Student: What is the target, and where does the binder sit?

Tutor: It is a TipAS antibiotic-recognition domain-containing protein from the Terrabacteria group. The binder, a nanobody, sits against several helices and their connecting loops. All structures and outcomes here are computed predictions, with no binding measurements behind them.

Student: The target sequence is: MAAEMNGIYRELAAIRHTDPRAQGAQTAIRKWFDFLNLHFGNYTPEAFKGLGQMYIEDSRFTKNIDQFGEGLATFMAAAMAEFANQTEE

The starting nanobody, numbered sequentially rather than by an antibody scheme, is: QVKLQESGGGLVQPGESLTLSCAVSVRLSDLGVVGWYRQAPGKQREMVASIFVNGKTVYLDSVKGRFTVSRDNTKNTVKLQMNSLKPEDTAIYYCNALGPYTDIMESYWGQGTQVTVSS

Structure prediction before any mutation:
């Protein structure tokens, strides 16, 4: 679980300077969504978006996520929000 | 090591209320998110309501307006007030705590409490 989680964070970090709304970012952030659903339980799009907002609103989350790459938390928050908007229909 | 203990489940009639409690063995401020999840027979576990350390809350759409998650930092307790209960709310309810870190291996689960709403 930890190794899979870290792998997802590393993949997201590698593309963190791309547009979080683009297809590549959305494909990658779906892996994070699927990981959470598998290990915790089904997240609504709103809950997923809320979790992403916490990554940038709580400096402890930001600091730990940005260990994988500066700006990763901001990228993930934006990608998670866009993913939630696209799936709320 | 964080320990969580759910309580407050039971058998109720449709339209009635229950309050679930999750007692946490550490200060809530040392955690990032405490959430309530439920699993009905034959279904996948789903997130019902979460409360973040900053006080923000998020709810499953089908429980919005009926369920309220809240916390008491002095008692290290997170509560789920469940009003207007429906048979579809029947499930084992679990609390889960997640630290403010990326390492999901530090998530912690309670043993669950059964909520049954008679049909």
């Amino acid at each position: 679980m930890a190794a899979e989680m870290n792998g997802i964070y590393r993949e997201l970090a590698a593309i963190r300077h791309t547009d979080p709304r683009a297809q590549g970012a959305q494909t990658a952030i779906r892996k994070w969504f699927d990981f959470l659903n598998l290990h915790f339980g089904n997240y609504t799009p709103e809950a997923f978006k809320g979790l992403g907002q916490m990554y940038i609103e709580d400096s402890r989350f930001t600091k730990n996520i940005d260990q994988f790459g500066e700006g990763l938390a901001t990228f993930m928050a934006a990608a998670m929000a866009e993913f939630a908007n696209q799936t709320e229909e | 090591q964080v320990k969580l203990q759910e309580s407050g489940g039971g058998l109720v009639q449709p339209g009635e209320s229950l309050t679930l409690s999750c007692a946490v063995s550490v200060r809530l401020s040392d955690l990032g998110v405490v959430g309530w999840y439920r699993q009905a027979p034959g279904k996948q576990r789903e997130m019902v309501a979460s409360i973040f350390v900053n006080g923000k809350t998020v709810y499953l759409d089908s429980v919005k307006g009926r369920f309220t998650v809240s916390r008491d930092n002095t008692k290290n307790t997170v509560k789920l007030q469940m009003n207007s209960l429906k048979p579809e709310d029947t499930a084992i309810y679990y609390c889960n705590a997640l630290g403010p870190y990326t390492d999901i291996m530090e998530s912690y689960w309670g043993q669950g409490t059964q909520v049954t709403v008679s049909s």

Tutor: Its framework and CDR3 surround target Phe40, CDR2 lies along the helix bearing target Met54, and CDR1 reaches target Arg60. Each variant makes replacements in the template, our best nanobody so far.

Student: Is p.Leu31Glu + p.Phe52Ser an upgrade?

Tutor: No, more of a predicted sidegrade. In CDR2, Phe52 covers target Gly50, Leu51 and Met54, while the smaller serine keeps only Met54. CDR1 loses its hydrogen bonds to target Arg60. The pose shifts, and new contacts, including binder Val33 against target Phe61, may compensate.

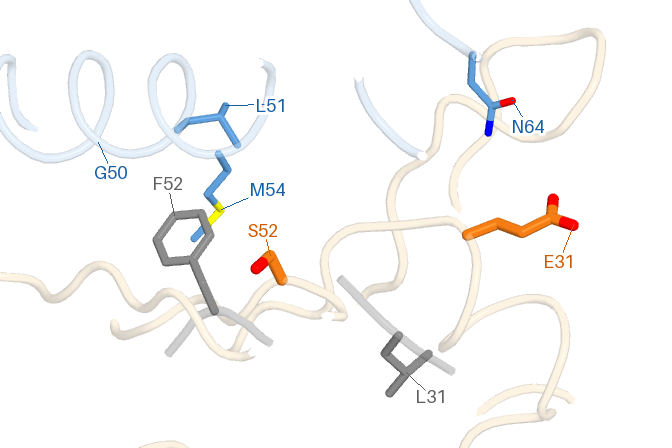
The p.Leu31Glu + p.Phe52Ser replacements, with old side chains gray, new ones orange, and target Gly50, Leu51, Met54 and Asn64 blue. In every panel, a dashed line is a polar contact in that particular model; the discussion ignores those that don't recur across predictions.

Student: Which binds more tightly, p.Asn96Val + p.Leu98Trp or the template?

Tutor: The template, by a wide predicted margin. Both original CDR3 residues rest against target Phe40, and the variant cannot be placed reliably. Bulky tryptophan may crowd that spot, but either replacement could be responsible.

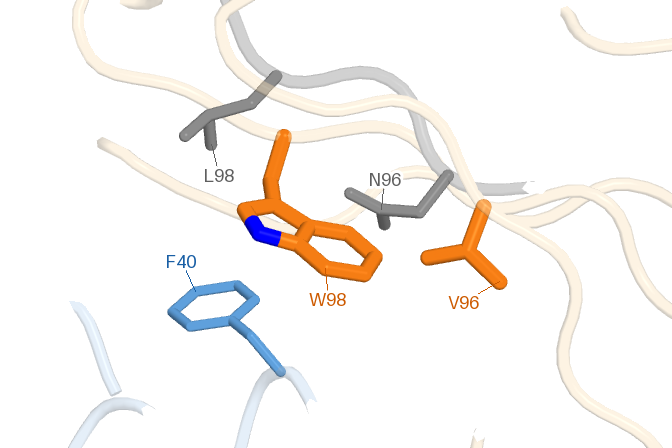
The p.Asn96Val + p.Leu98Trp replacements with target Phe40.

Student: Is p.Val58Phe bad news for binding?

Tutor: No, the prediction is neutral. The larger CDR2 side chain keeps valine's contacts with target Glu46 and Ala47 and adds Gly50. Hydrogen bonds to target Phe40, Tyr43 and Arg60 disappear elsewhere, perhaps cancelling the gain.

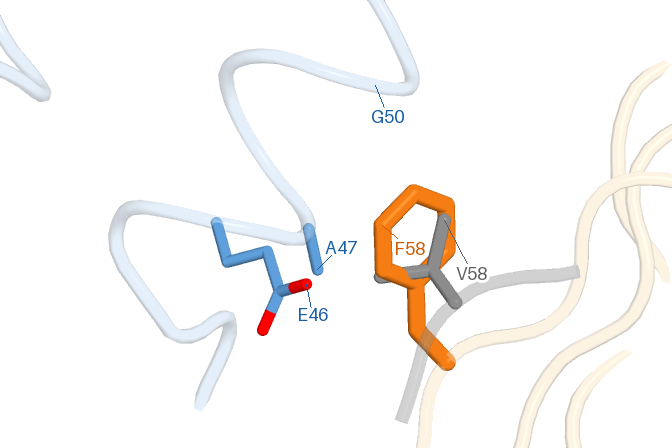
The p.Val58Phe replacement with target Glu46, Ala47 and Gly50.

Student: Would p.Ile104Gly + p.Ser107Gly bind less well than the template?

Tutor: No, about as well, as modelled. CDR3 gives up Ile104's packing against target Met1, Met5, Phe35 and Phe40, and most of Ser107's contact with target Phe40. Those two binder side chains seem dispensable.

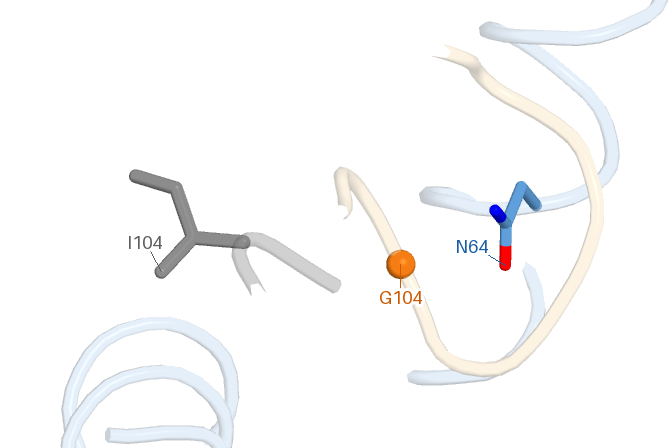
The p.Ile104Gly replacement with target Asn64, the old binder overlaid on the new pose.

Student: Is p.Thr102Arg + p.Ile104Met an upgrade?

Tutor: No, a computed sidegrade. Binder Thr102 lies against target Tyr9, Asn64 and Ile65, whereas neither new side chain holds a lasting contact. This stretch of CDR3 apparently contributes little through its packing.

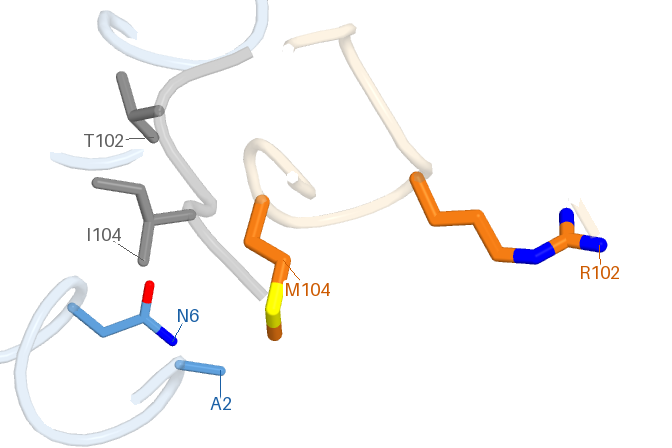
The p.Thr102Arg + p.Ile104Met replacements with target Ala2 and Asn6, the old binder overlaid on the new pose.

Student: Between p.Leu31Ile + p.Ile104Phe and the template, which holds on more tightly?

Tutor: Neither; their predictions look equivalent. The phenylalanine finds a different patch, target Tyr9, Phe61, Asn64 and Ile65. Binder position 31 loses its backbone hydrogen bond to target Arg60, while binder Asp30 gains a salt bridge there, possibly an even trade.

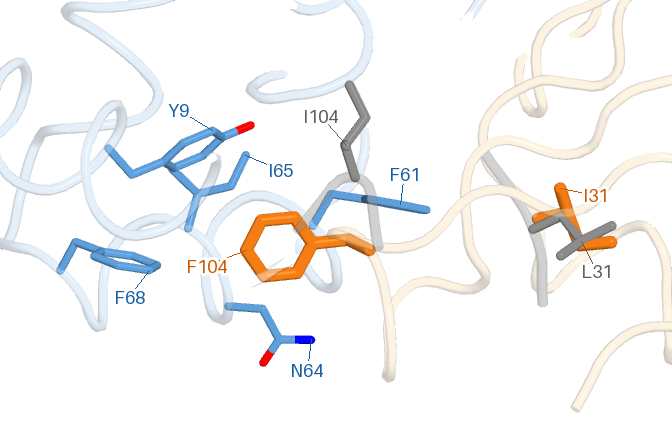
The p.Leu31Ile + p.Ile104Phe replacements with target Tyr9, Phe61, Asn64 and Ile65, the old binder overlaid on the new pose.

Student: Does p.Val58Thr + p.Gly99Asp spell trouble for binding?

Tutor: No, good news: predicted binding rises, and this becomes the template. Threonine, similar to valine in shape, still meets target Glu46 and Ala47. In CDR3, Gly99 grazes target Phe61, while aspartate has no stable partner. The framework gains packing against target Gly41 and Tyr43, and binder Asp61 no longer sits near the like-charged target Glu46. That may help, though neither replacement can take sole credit.

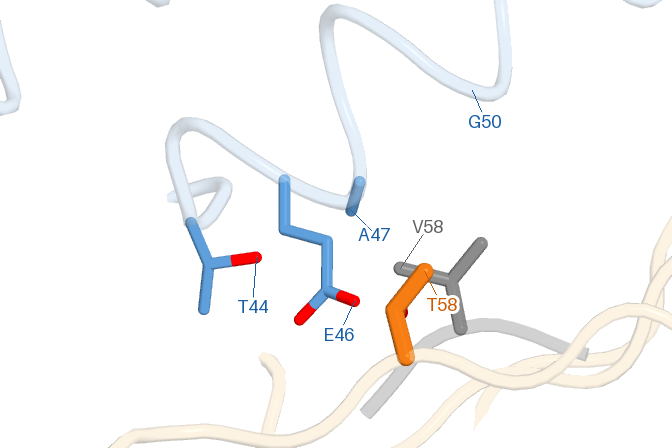
The p.Val58Thr replacement with target Thr44, Glu46, Ala47 and Gly50.

Student: Would p.Gly32Ala + p.Asn96Glu bind less well than this template?

Tutor: Yes, far less well by prediction, with no dependable pose. In the template, CDR1's Gly32 skims target Met54, Arg60 and Phe61, and binder Asn96 meets target Phe40. An added methyl might not fit, or a charge beside the aromatic ring might be costly.

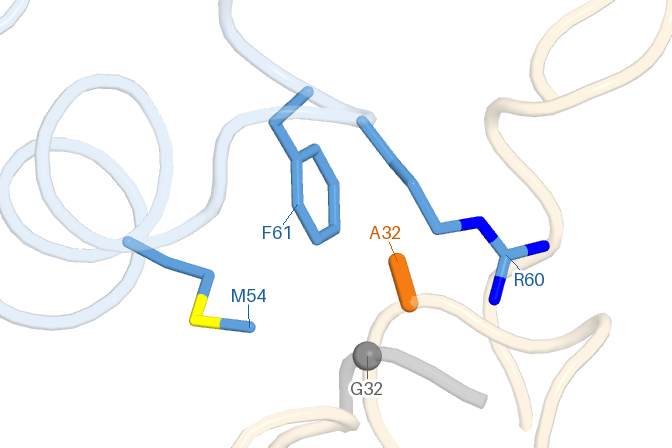
The p.Gly32Ala replacement with target Met54, Arg60 and Phe61.

Student: Is p.Phe52Gly an upgrade?

Tutor: No, a large predicted downgrade. Glycine loses the ring's packing against target Gly50, Leu51 and Met54, and binder Leu60 leaves target Thr44. Binder Val33 gains packing and binder Lys56 forms a salt bridge with target Glu57, but in this setting that seems insufficient.

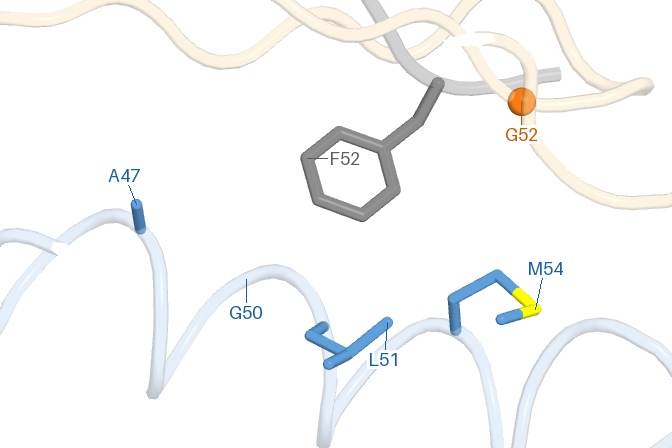
The p.Phe52Gly replacement with target Ala47, Gly50, Leu51 and Met54.

Student: Compare p.Val33Ile + p.Thr58Arg with the template: which binds more tightly?

Tutor: The template is expected to, by far. Binder Val33 brushes target Met54, and binder Thr58 sits against target Glu46 and Ala47. Both replacements add bulk, but the variant's placement is too uncertain for contacts to explain the loss.

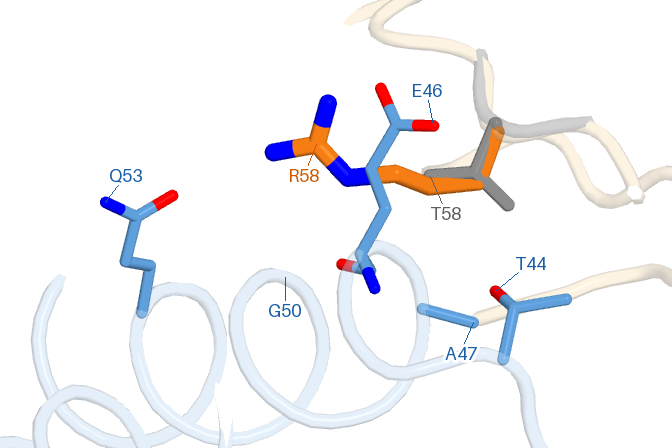
The p.Thr58Arg replacement overlaid on the earlier pose, with target Thr44, Glu46, Ala47, Gly50 and Gln53.

Student: Frankly, is p.Gly32Glu + p.Asn54Ile bad news?

Tutor: Yes, modelled binding suffers badly. In a different pose, the glutamate lies against target Leu51, Tyr55 and Phe61, hydrogen bonding to that tyrosine. CDR2's position 54 trades its hydrogen bond with target Glu57 for packing against target Gly50, Leu51 and Met54. Burying a charge may cost more than these contacts return.

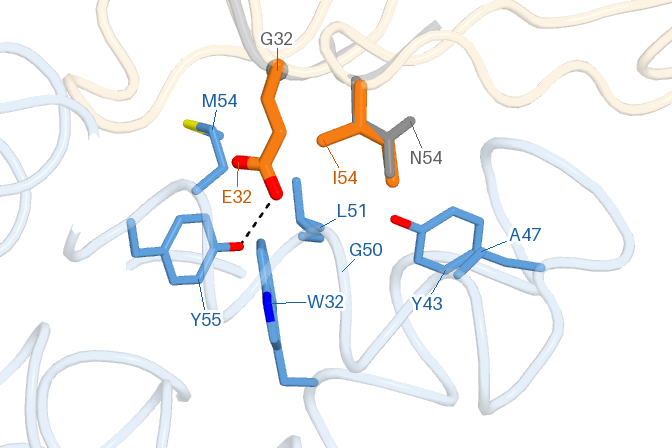
The p.Gly32Glu + p.Asn54Ile replacements with target Gly50, Leu51, Met54 and Tyr55, the old binder overlaid on the new pose.

Student: Would p.Asp103Pro bind less well than the template?

Tutor: Yes, less well, the prediction says. This CDR3 residue's glancing contacts move from target Asn64 and Gln67 to target Met5 and Tyr9. They explain little, though proline may restrict the loop's shape.

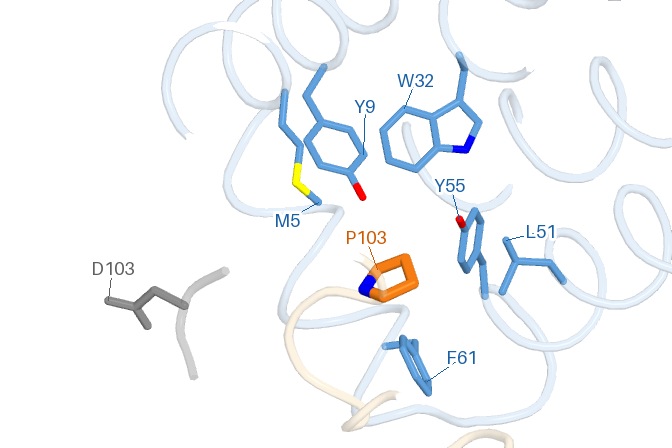
The p.Asp103Pro replacement with target residues including Met5 and Tyr9, the old binder overlaid on the new pose.

Student: Is p.Val33Ile + p.Leu98Phe an upgrade?

Tutor: No, a steep computed downgrade. Binder position 33 exchanges a light touch on target Met54 for equally faint ones on target Leu51 and Phe61. Phenylalanine, like leucine, meets target Phe40. The extra bulk may fit poorly.

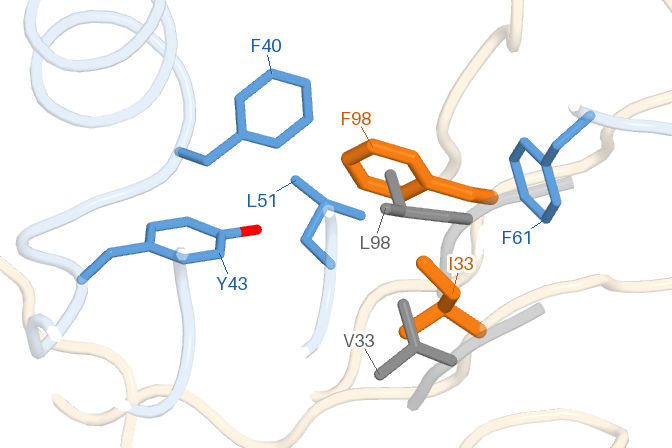
The p.Val33Ile + p.Leu98Phe replacements with target Phe40, Tyr43, Leu51 and Phe61.

Student: Which binds more tightly, p.Leu98Phe alone or the template?

Tutor: The template does, as modelled. The ring keeps target Phe40 and even adds target Leu51, so leucine's shape probably matters more than extra contact. The loss is smaller than with the pair, suggesting that p.Val33Ile does additional harm there.

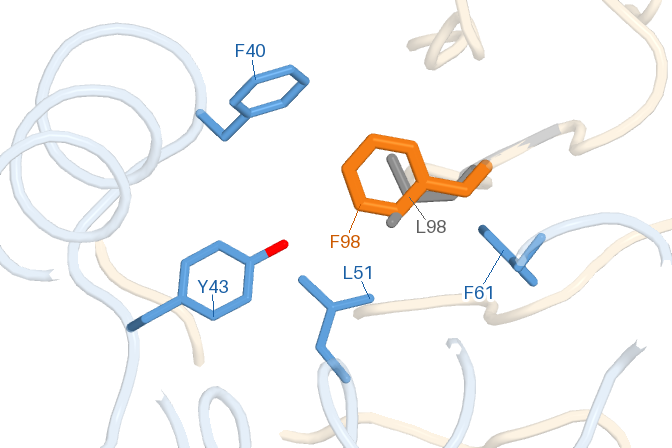
The p.Leu98Phe replacement with target Phe40, Tyr43, Leu51 and Phe61.

Student: Is p.Asp30Tyr + p.Asn96Val bad news for binding?

Tutor: Yes, predicted binding falls sharply. Binder position 30 keeps its backbone hydrogen bond to target Arg60, and valine still meets target Phe40. Binder Leu60 leaves target Thr44, which hardly explains so large a drop. Each variant replacing binder Asn96 so far fares badly, though always with a second replacement.

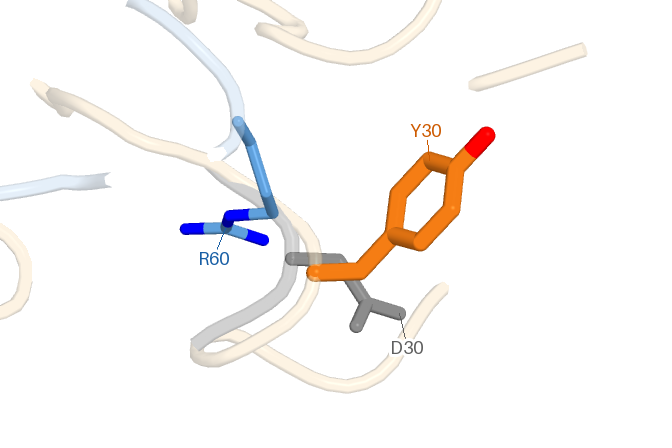
The p.Asp30Tyr replacement with target Arg60.

Student: Would p.Ser29Asp weaken binding relative to the template?

Tutor: No, it is expected to bind about as well. This CDR1 position hydrogen bonds to target Arg60 through its backbone, which either residue can supply.

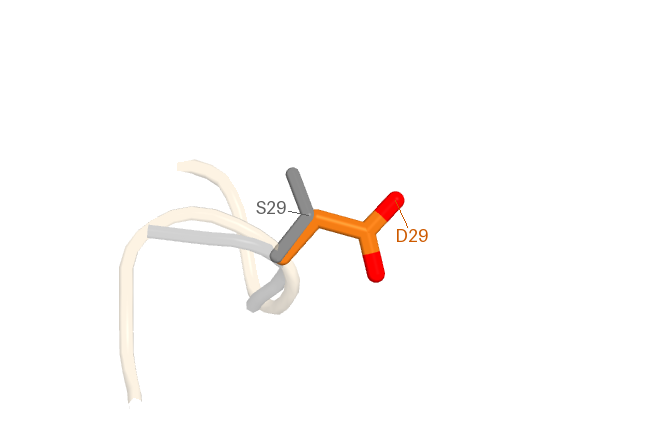
The p.Ser29Asp replacement, with no target residue near enough to draw.

Student: Is p.Tyr59Gln + p.Pro100Leu an upgrade?

Tutor: No, a major predicted downgrade. CDR2 loses Tyr59's slight contact with target Thr44 and Glu46. In CDR3, Pro100 rests against target Arg60 and Phe61; leucine keeps only the latter, adding a backbone hydrogen bond to target Asn64. Framework contacts with target Phe40, Tyr43 and Ala47 also go, suggesting a wider disturbance.

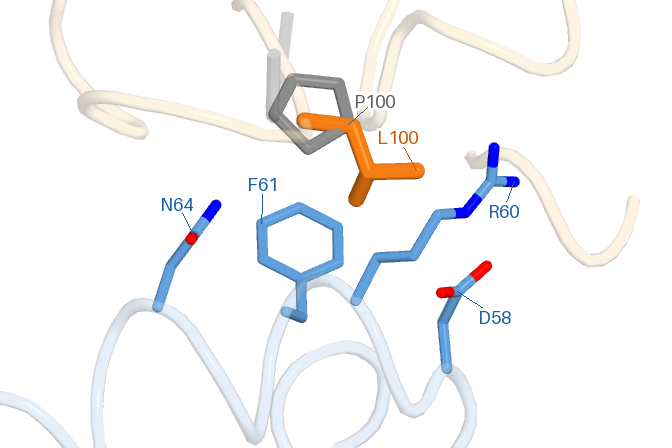
The p.Pro100Leu replacement with target Asp58, Arg60, Phe61 and Asn64.

Student: Compare p.Lys56Arg + p.Ile104Asn with the template: which binds more tightly?

Tutor: The variant, by prediction, so it becomes the template. In CDR2, Lys56 has no consistent partner, while arginine just reaches target Gly50. Asparagine gives up isoleucine's contact with target Met5. A polar residue may suit that loosely engaged position, but the contacts don't explain the gain.

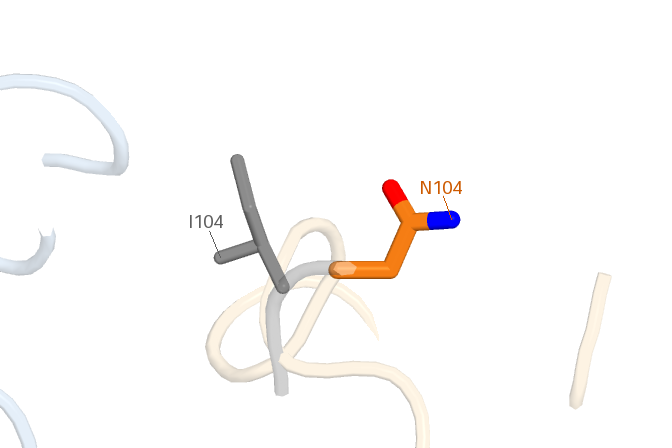
The p.Ile104Asn replacement, the old binder overlaid on the new pose, with no target residue near enough to draw.

Student: On this template, is p.Phe52Gly bad news?

Tutor: No, good news: computed binding rises, and the replacement is kept. Packing against target Gly50, Leu51 and Met54 dwindles to a brush with Met54. Binder Val33 gains target Phe61, binder Val53 gains target Asp58, and binder Arg45 hydrogen bonds to target His39's backbone, although contacts with target Thr44, Glu46 and Glu57 are lost.

Student: Why does the same replacement behave differently now?

Tutor: The templates differ only by p.Lys56Arg + p.Ile104Asn. With the ring gone, binder Arg56 lies along target Gln53, Met54 and Glu57, forming a salt bridge with the last. Lysine makes that bridge too, so arginine's packing may be what compensates, though a role for binder Asn104 cannot be excluded.

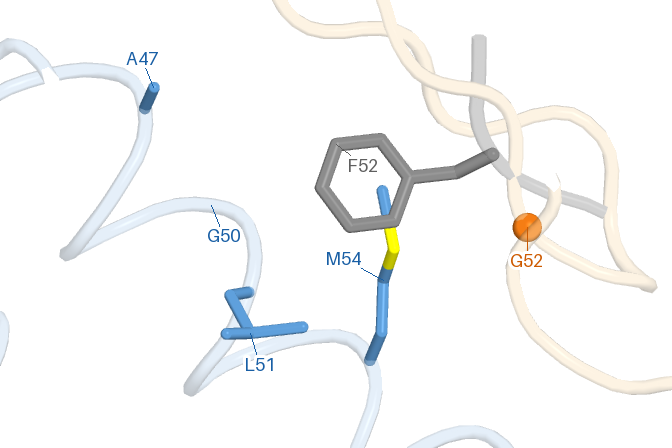
The p.Phe52Gly replacement with target Ala47, Gly50, Leu51 and Met54.

Student: Which design is best overall?

Tutor: The one carrying p.Phe52Gly + p.Lys56Arg + p.Val58Thr + p.Gly99Asp + p.Ile104Asn. It is predicted to bind far better than the start, with a confidently modelled interface. Its sequence is: QVKLQESGGGLVQPGESLTLSCAVSVRLSDLGVVGWYRQAPGKQREMVASIGVNGRTTYLDSVKGRFTVSRDNTKNTVKLQMNSLKPEDTAIYYCNALDPYTDNMESYWGQGTQVTVSS

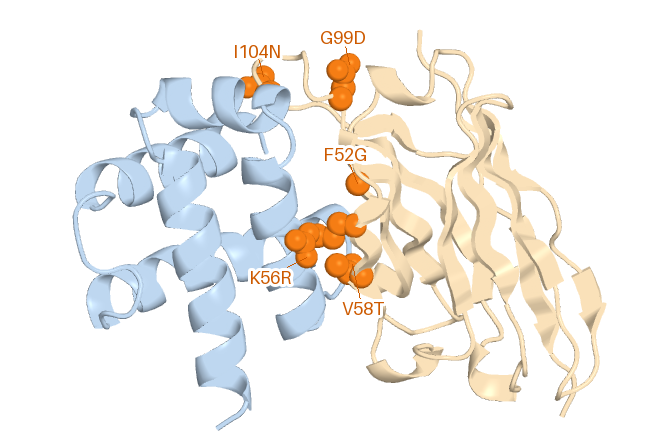
The whole final complex, with the target pale blue, the binder pale orange and side chains that differ from the start as orange spheres.

Student: So what does this target want from a binder?

Tutor: The predictions favor enclosing target Phe40 with binder Tyr37, Asn96, Leu98 and Trp109, while framework Arg45 and Met47 hydrogen bond to the backbone at target Asn42. Around target Arg60 and Phe61, they favor CDR1 backbone hydrogen bonds and the binder's compact Gly32, Val33 and Pro100. Along the helix bearing target Met54, they favor binder Arg56 and Thr58. Glycine at binder position 52 helps only with Arg56 and Asn104 present; without them, phenylalanine does much better.

The predictions discourage aromatic bulk at binder position 98 and proline at 103. Enlarging binder positions 32 or 33, or replacing Asn96 or Pro100, also looks risky, although that evidence comes from paired replacements. Binder positions 29, 31, 102, 104 and 107 appear tolerant. Extra contacts alone do not ensure tighter predicted binding, and a rejected replacement can deserve another look once the template changes.